Engineer: The target is a bacterial STAS domain-containing protein: MSDFNVEIIQTGKVTVVRTQGYLDDIGGKVFREKCLEIIGKGQFYFVFNLEKTPVINSTGLSTLLDIMVQIIDYNEGEVAITGLSKLTQTALQMTGVMTLCEAYPTEDEAVAAIAEAAG
The starting binder is a nanobody, numbered sequentially along its chain: QVQLQESGGGLVQAGGSLRLSCAASGTDISKRAMGWYRQAPGKQREWVAGITRRGRTDYADFVKGRFTISRDNAKNTVFLQMNSLKPEDTAVYYCNRLTVNPNDESLPWGKGTQVTVSS

Structure prediction before any mutation:
């Protein structure tokens, strides 16, 4: 059972999305809605911090990929990811999601990398 | 309508090389993250390699160091260079936009190209 929440922190051009709970069909819907809102405001440089998201199922993973594609392919942005457990890292690696983003050990490192990409 | 045409497969001895091509029409792949997938007999389609619009690449563990994905945006084409081929690489190979749902038949899959690696 997951209560899925996001915390949004804007640091310059970088938008940090901290997720809490399971990124599944329910959490994925919340995640998509929040990210599309940010994209609609013209923000295209993201850090996803999944430290408090211990589980991603196939539906949540598809949502994550779709959002990354929206950011990168349609809006010329950039995505970094942090807070991966062994389980979530394996899920992202096996499905090709890591093609679209780079993982960092800490949120600070991810933010620094995205801030540099944003210029 | 999007059409993807894979070519370059064939029969090759273990240790050999093949270069696959994926010609796209009805879509401008220079704006898209693209992937190669494969389907062995009796198995579902699985992700093999991905490439972003910016040229960043990633590979499934079972092909890492042996396969190289590339793109020629002027020809609207994606390639897969396959070296050090093993019998386990025997499959029909497909390209598509990057997806975590490679068994979604509503996506515009091509016919694929057969790769057969003899021991």
């Amino acid at each position: 059972m997951s209560d899925f929440n996001v915390e949004i922190i804007q640091t310059g051009k970088v938008t940090v999305v901290r997720t809490q709970g399971y990124l599944d069909d329910i959490g994925g819907k919340v995640f998509r809605e929040k990210c599309l809102e940010i994209i609609g405001k013209g923000q295209f440089y993201f850090v996803f911090n999944l430290e408090k998201t211990p589980v991603i199922n196939s539906t949540g993973l598809s949502t994550l990929l779709d959002i990354m594609v929206q950011i990168i392919d349609y809006n010329e942005g950039e995505v970094a990811i942090t807070g991966l457990s062994k389980l979530t890292q394996t899920a992202l690696q096996m499905t090709g999601v890591m093609t679209l983003c780079e993982a960092y050990p800490t949120e600070d490192e991810a933010v620094a990398a995205i801030a540099e990409a944003a210029g | 309508q999007v059409q993807l045409q894979e070519s370059g497969g064939g029969l090759v001895q273990a240790g050999g090389s093949l270069r696959l091509s994926c010609a796209a029409s009805g879509t401008d792949i220079s704006k898209r993250a693209m992937g190669w997938y494969r389907q062995a007999p009796g198995k579902q389609r699985e992700w093999v390699a991905g490439i972003t619009r910016r040229g960043r690449t990633d590979y499934a563990d079972f092909v890492k160091g042996r396969f190289t994905i590339s793109r020629d945006n002027a020809k609207n084409t994606v390639f897969l260079q396959m070296n050090s081929l093993k019998p386990e690489d025997t499959a029909v190979y497909y390209c598509n936009r990057l997806t975590v749902n490679p068994n979604d038949e509503s996506l515009p899959w091509g016919k694929g190209t057969q790769v057969t690696v003899s021991s």
How does it sit?

Analyst: Every structure and outcome here is computed, with no experiment behind it. In CDR3, L98 and V100 cover a largely hydrophobic helical patch formed by target L61, S62, L65, T95 and L100, with framework W47 against target T95 and G96. In CDR2, T52 and D58 lie along target M98 to L100, while R53 and R56 form salt bridges with target E76 and E102. In CDR1, R32 hydrogen-bonds to target Y74, and the A33 backbone to target D73.

Engineer: Does A33I in CDR1 favour or disfavour binding?

Analyst: It disfavours predicted binding. Isoleucine packs against target D73 and L100, but the backbone hydrogen bond to D73 goes, as does binder T52's contact with target L100. Binder R56 gains a bond to the target M98 backbone, yet the extra bulk probably costs more than it brings.

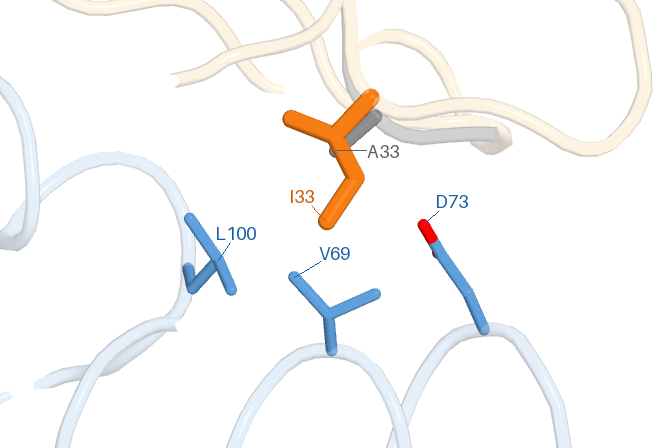
A33I beside target V69, D73 and L100, with the old side chain gray, the new one orange and target residues blue. In every panel, a dashed line is a polar contact in that particular model; some don't hold up in repeat predictions, and the text doesn't count them.

Engineer: Which way, if any, does R54S in CDR2 move binding?

Analyst: Downward, by prediction. Arginine only grazes target E76, G77 and E78, and serine makes no lasting contact. A long, positive side chain may help near those glutamates even without a close pairing.

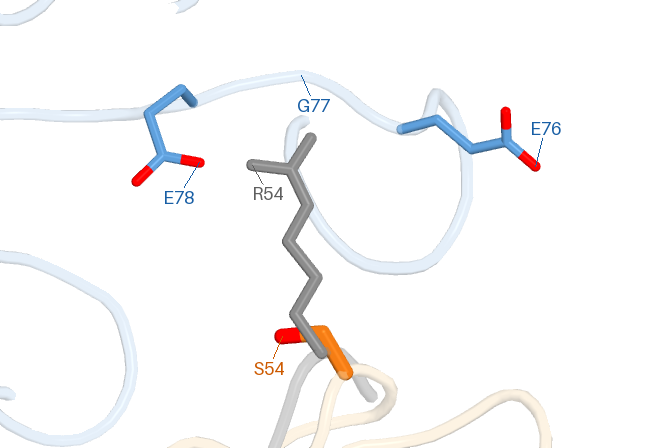
R54S with target E76, G77 and E78.

Engineer: Does R54K leave binding intact?

Analyst: Yes, predicted binding is essentially untouched. Lysine turns arginine's light contact into a salt bridge with target E78. Set beside the serine mutant, this suggests that reach and positive charge matter more than which basic residue supplies them. The starting design remains the current lead.

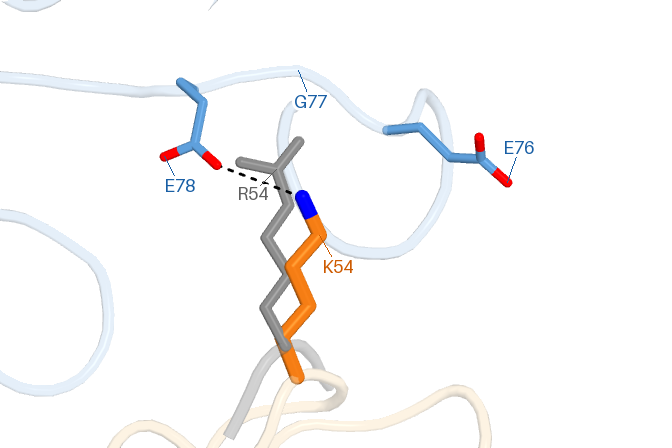
R54K with target E76, G77 and E78.

Engineer: With R32V, G50L, D58E and V100Y together, does binding suffer?

Analyst: Yes, it is predicted to suffer badly, and no reliable pose emerges. The mutant removes the arginine that bonds to target Y74, enlarges glycine and aspartate near target T99, and puts an aromatic ring where valine meets target L61 and L65. Crowding is plausible, but no single substitution can be blamed.

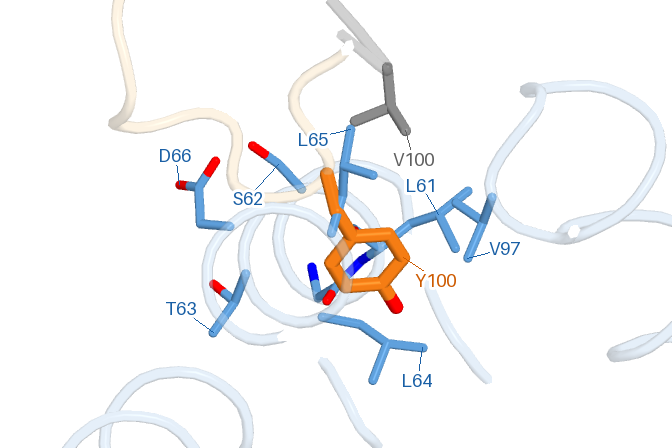
V100Y laid onto the earlier pose, with target residues including L61, S62 and L65.

Engineer: Do K31T, R32M, A33K and L98G make the association less stable?

Analyst: Yes, far less stable in the model, with no trustworthy placement. The CDR1 substitutions rework the stretch facing target D73 and Y74, while L98G removes the side chain covering target L65 and L100. Either region could be responsible.

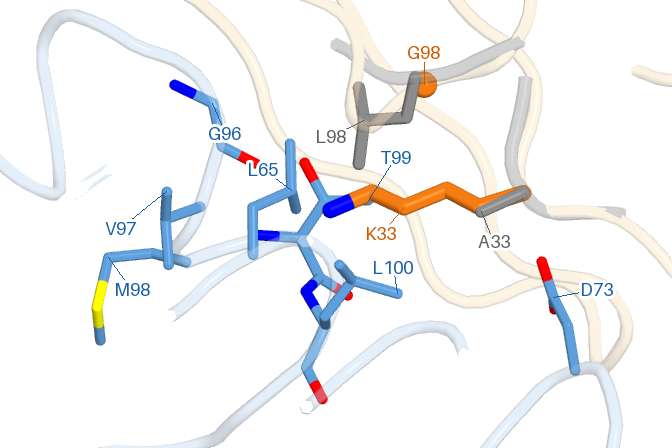
L98G and A33K laid onto the earlier pose, with target residues including L65, D73 and L100.

Engineer: Is binding preserved, improved or reduced after T52N in CDR2?

Analyst: Improved, according to the prediction, so this mutant becomes the current lead. Asparagine touches target T99 and L100 more lightly than threonine does, while binder R56 gains a hydrogen bond to the target M98 backbone. Losing threonine's branched shape may let the loop settle better. That bond also appears with A33I, though, so it cannot guarantee a gain.

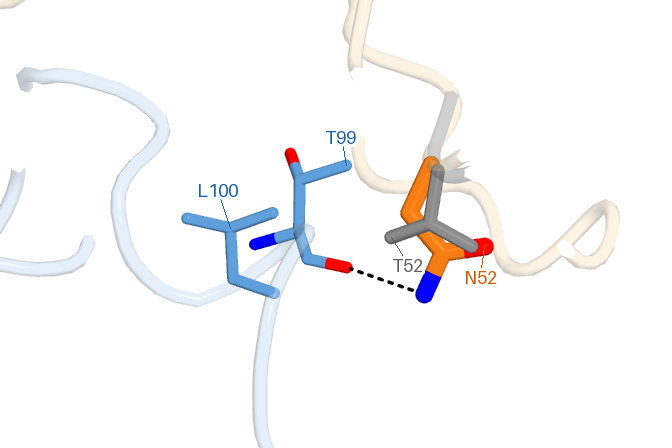
T52N with target T99 and L100.

Engineer: On that lead, what do K31I, G50F, N52S and R54A do to binding?

Analyst: They strongly disfavour it in the prediction, and the pose becomes uncertain. In the current lead, R54 bonds to the backbone of target E76 and G77 and pairs with E78, which alanine cannot reproduce. Phenylalanine adds a large ring near target T99, and the light contacts of binder K31 and N52 are also at stake. These effects cannot be separated.

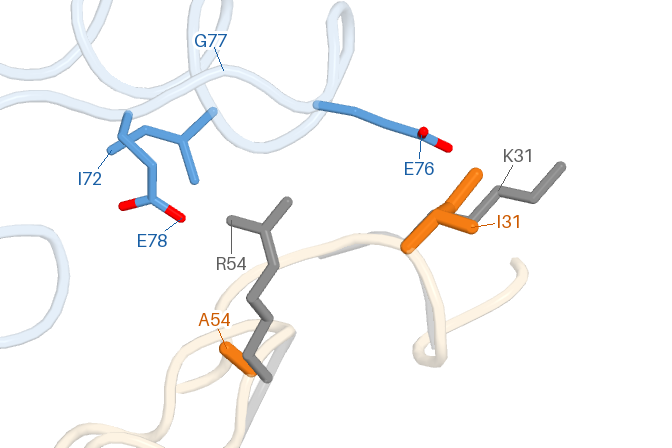
R54A and K31I laid onto the earlier pose, with target I72, E76, G77 and E78.

Engineer: In what direction does V100R in CDR3 move binding?

Analyst: Sharply downward, as modelled, leaving no dependable pose. Valine sits against target L61, S62, L65 and T95. This mostly nonpolar pocket probably suits a compact hydrophobic group and cannot accommodate a long, charged one.

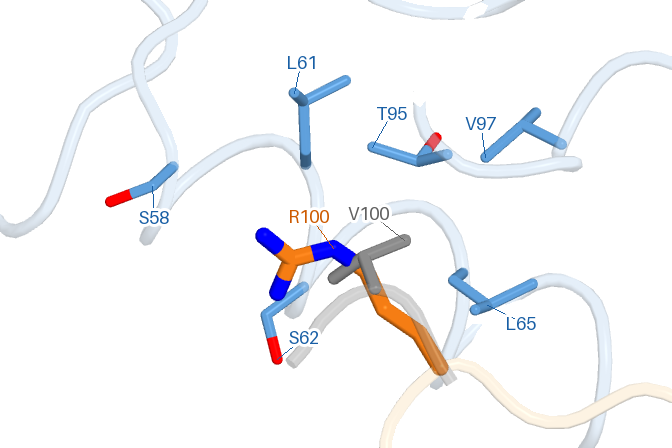
V100R with target S58, L61, S62, L65, T95 and V97.

Engineer: Does binding survive I51V in CDR2?

Analyst: Yes, it is expected to stay about the same. Both residues only brush target T99, so trimming one carbon changes little at the interface. The current lead keeps isoleucine.

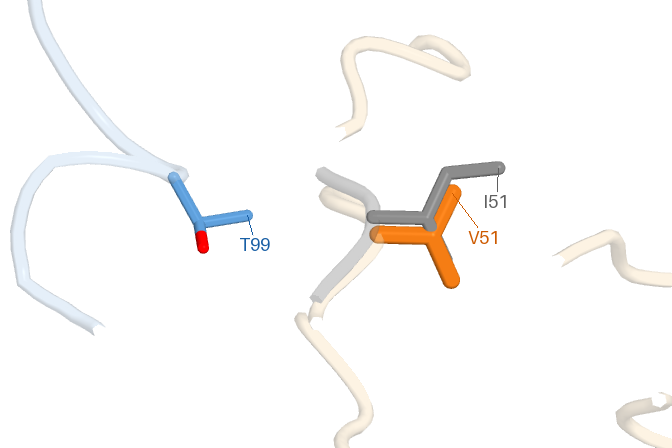
I51V with target T99.

Engineer: If N52L, R56N, L98Q and V100M are combined, does binding suffer?

Analyst: Yes, predicted binding falls, and the nanobody sits differently. L52 now meets target E102, Q98 trades packing on target L100 for a bond to the T99 backbone, and M100 lies against target L65 and L100. N56 loses arginine's salt bridge with target E102 and its backbone bonds to M98, T99 and C101. That loss looks costly, but it is not tested alone.

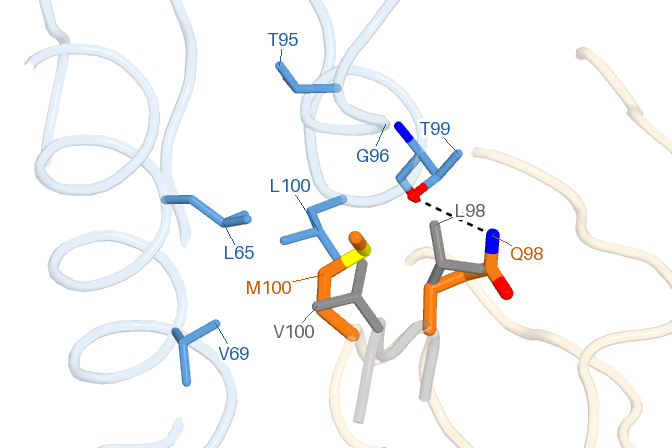
V100M and L98Q, with the old binder laid onto the new pose, near target L65, T95, T99 and L100.

Engineer: Does L98Y in CDR3 destabilise the association?

Analyst: Yes, the modelled association is less stable. Leucine in the current lead rests on target L100. Tyrosine keeps that contact, reaches target L65, T95 and G96, and bonds to the backbone of T95, G96 and V97. These richer contacts do not explain the decline, although burying a bulky, polar-tipped ring may carry a cost.

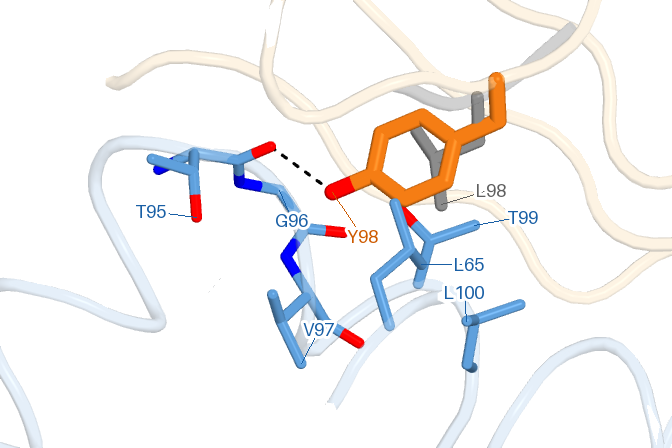
L98Y with target L65, T95, G96, V97, T99 and L100.

Engineer: After Y59H in CDR2, is binding preserved, improved or reduced?

Analyst: Preserved, by prediction. Neither tyrosine nor histidine holds a contact with the target here, which likely explains the tolerance. The substitution is not carried forward.

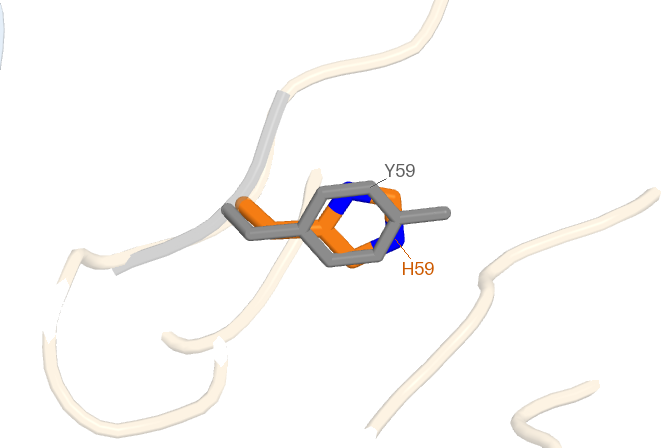
Y59H, with no target residue close enough to be drawn.

Engineer: Is G50N in CDR2 favourable or unfavourable?

Analyst: Strongly unfavourable for predicted binding, with no convincing pose. Glycine lies just within reach of target T99. There may be no room for a larger residue, or the nanobody may need glycine's flexibility. The large drops in the mutants carrying G50L and G50F fit either reading.

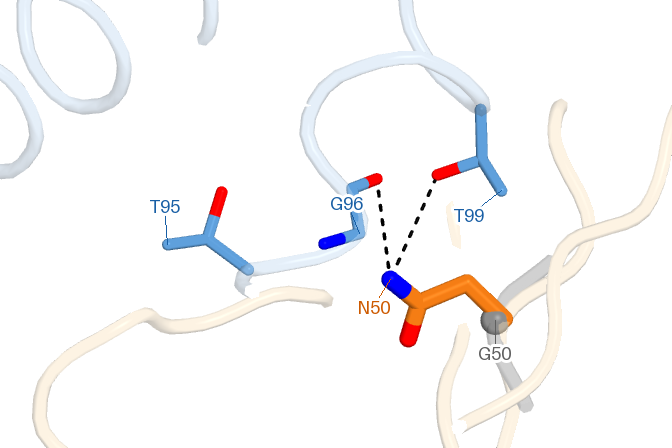
G50N with target T95, G96 and T99.

Engineer: Where do R32G, G50N, R56Q and N101Q together take binding?

Analyst: Far downward in the prediction, again without a reliable placement. The mutant removes the arginines that engage target Y74 and E102 and lengthens the side chain near target S62. Since G50N alone causes a large drop, this says little about the other substitutions.

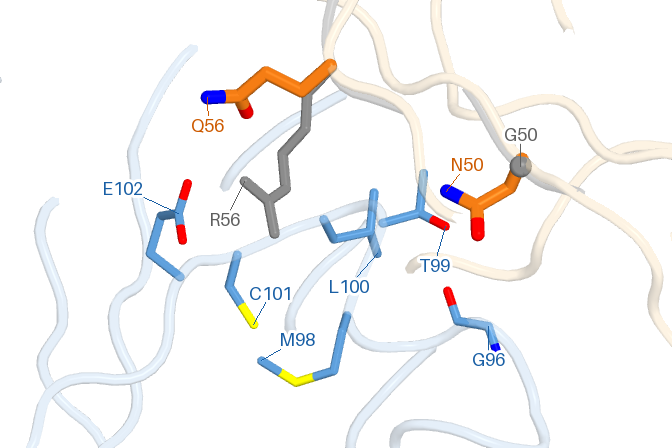
R56Q and G50N laid onto the earlier pose, with target G96 and M98 through E102.

Engineer: Do N52S, R54K, D58N and N101Q leave binding intact?

Analyst: Yes, and they improve predicted binding, making this mutant the current lead. S52 stays lightly against target T99 and L100. K54 keeps the salt bridge to target E78 but gives up arginine's backbone bonds. N58 leaves target M98, stays on T99 and gains a hydrogen bond to Q93, while Q101 packs more fully on target S62. Removing aspartate's charge beside an uncharged surface may help, but the gain belongs to the whole set.

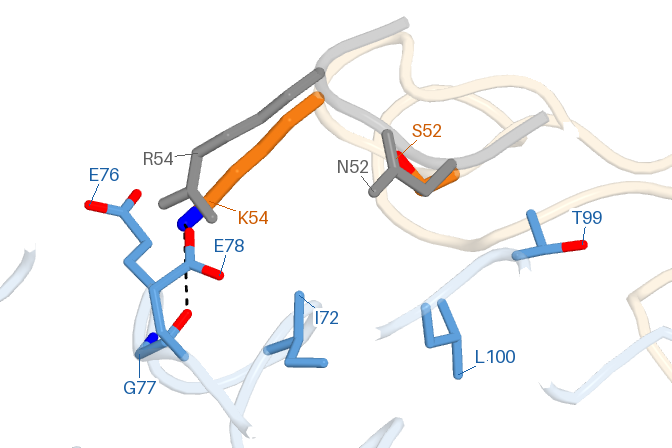
R54K and N52S with target I72, E76, G77, E78, T99 and L100.

Engineer: If K31R, G50Q, S52G and R53M go into that lead, does binding suffer?

Analyst: Yes, severely in the model, and no clear pose remains. Methionine cannot replace R53's salt bridge with target E76, and glutamine fills the space at binder position 50. The other substitutions alter residues that skim target D73, Y74, T99 and L100. The first two are plausible causes, though neither is isolated.

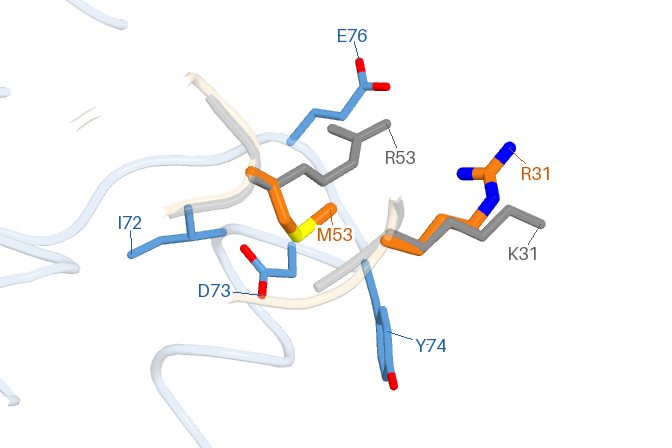
R53M and K31R laid onto the earlier pose, with target I72, D73, Y74 and E76.

Engineer: Does A33I make the current lead's association less stable?

Analyst: Yes, it is predicted to be less stable. As in the starting design, isoleucine exchanges the backbone bond to target D73 for packing on D73 and L100. Binder L98 picks up target G96, apparently without compensating. Seeing the same exchange in both backgrounds suggests that this position needs to stay small.

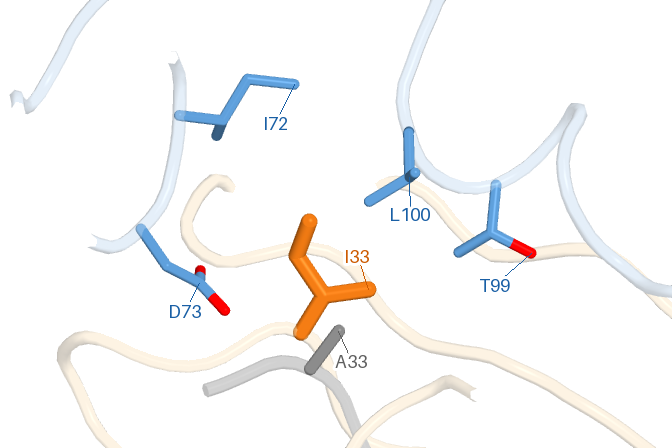
A33I with target I72, D73, T99 and L100.

Engineer: Which design is best overall?

Analyst: The one carrying T52S, R54K, D58N and N101Q relative to the start. Its predicted binding is far better than the starting design's, though confidence in the modelled interface is only moderate. Its sequence is: QVQLQESGGGLVQAGGSLRLSCAASGTDISKRAMGWYRQAPGKQREWVAGISRKGRTNYADFVKGRFTISRDNAKNTVFLQMNSLKPEDTAVYYCNRLTVQPNDESLPWGKGTQVTVSS

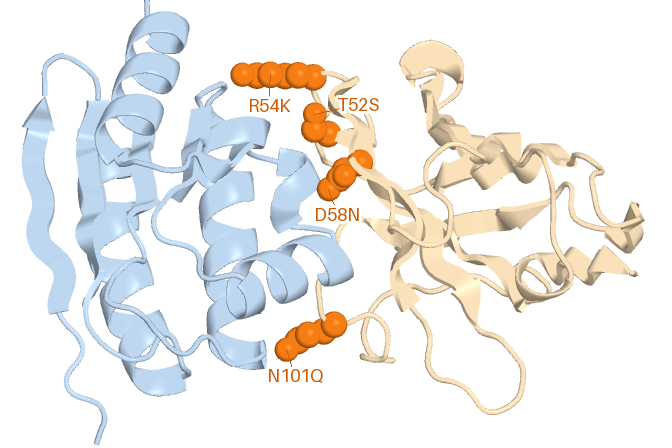
The whole final complex, with the target pale blue, the binder pale orange and side chains that differ from the start as orange spheres.

Engineer: What does this target want from a binder?

Analyst: The predictions favour nonpolar cover for its helical patch, with binder L98 and V100 against target L61, L65, T95 and L100, and W47 alongside. For the acidic residues, they favour long, positive side chains: R53 at target E76, lysine or arginine at position 54 near E78, and R56 at E102, where it also bonds to the neighbouring backbone.

Between these anchors, they favour glycine at binder position 50, alanine at 33, and asparagine or, in the final combination, serine at 52. That combination also places neutral amides, N58 and Q101, at target Q93 and S62. Binder positions 51 and 59 tolerate the conservative changes tried. The predictions argue against adding bulk at binder positions 33, 50 or 98, putting arginine at 100, or shortening 54 to serine. Extra contacts alone do not make a better design.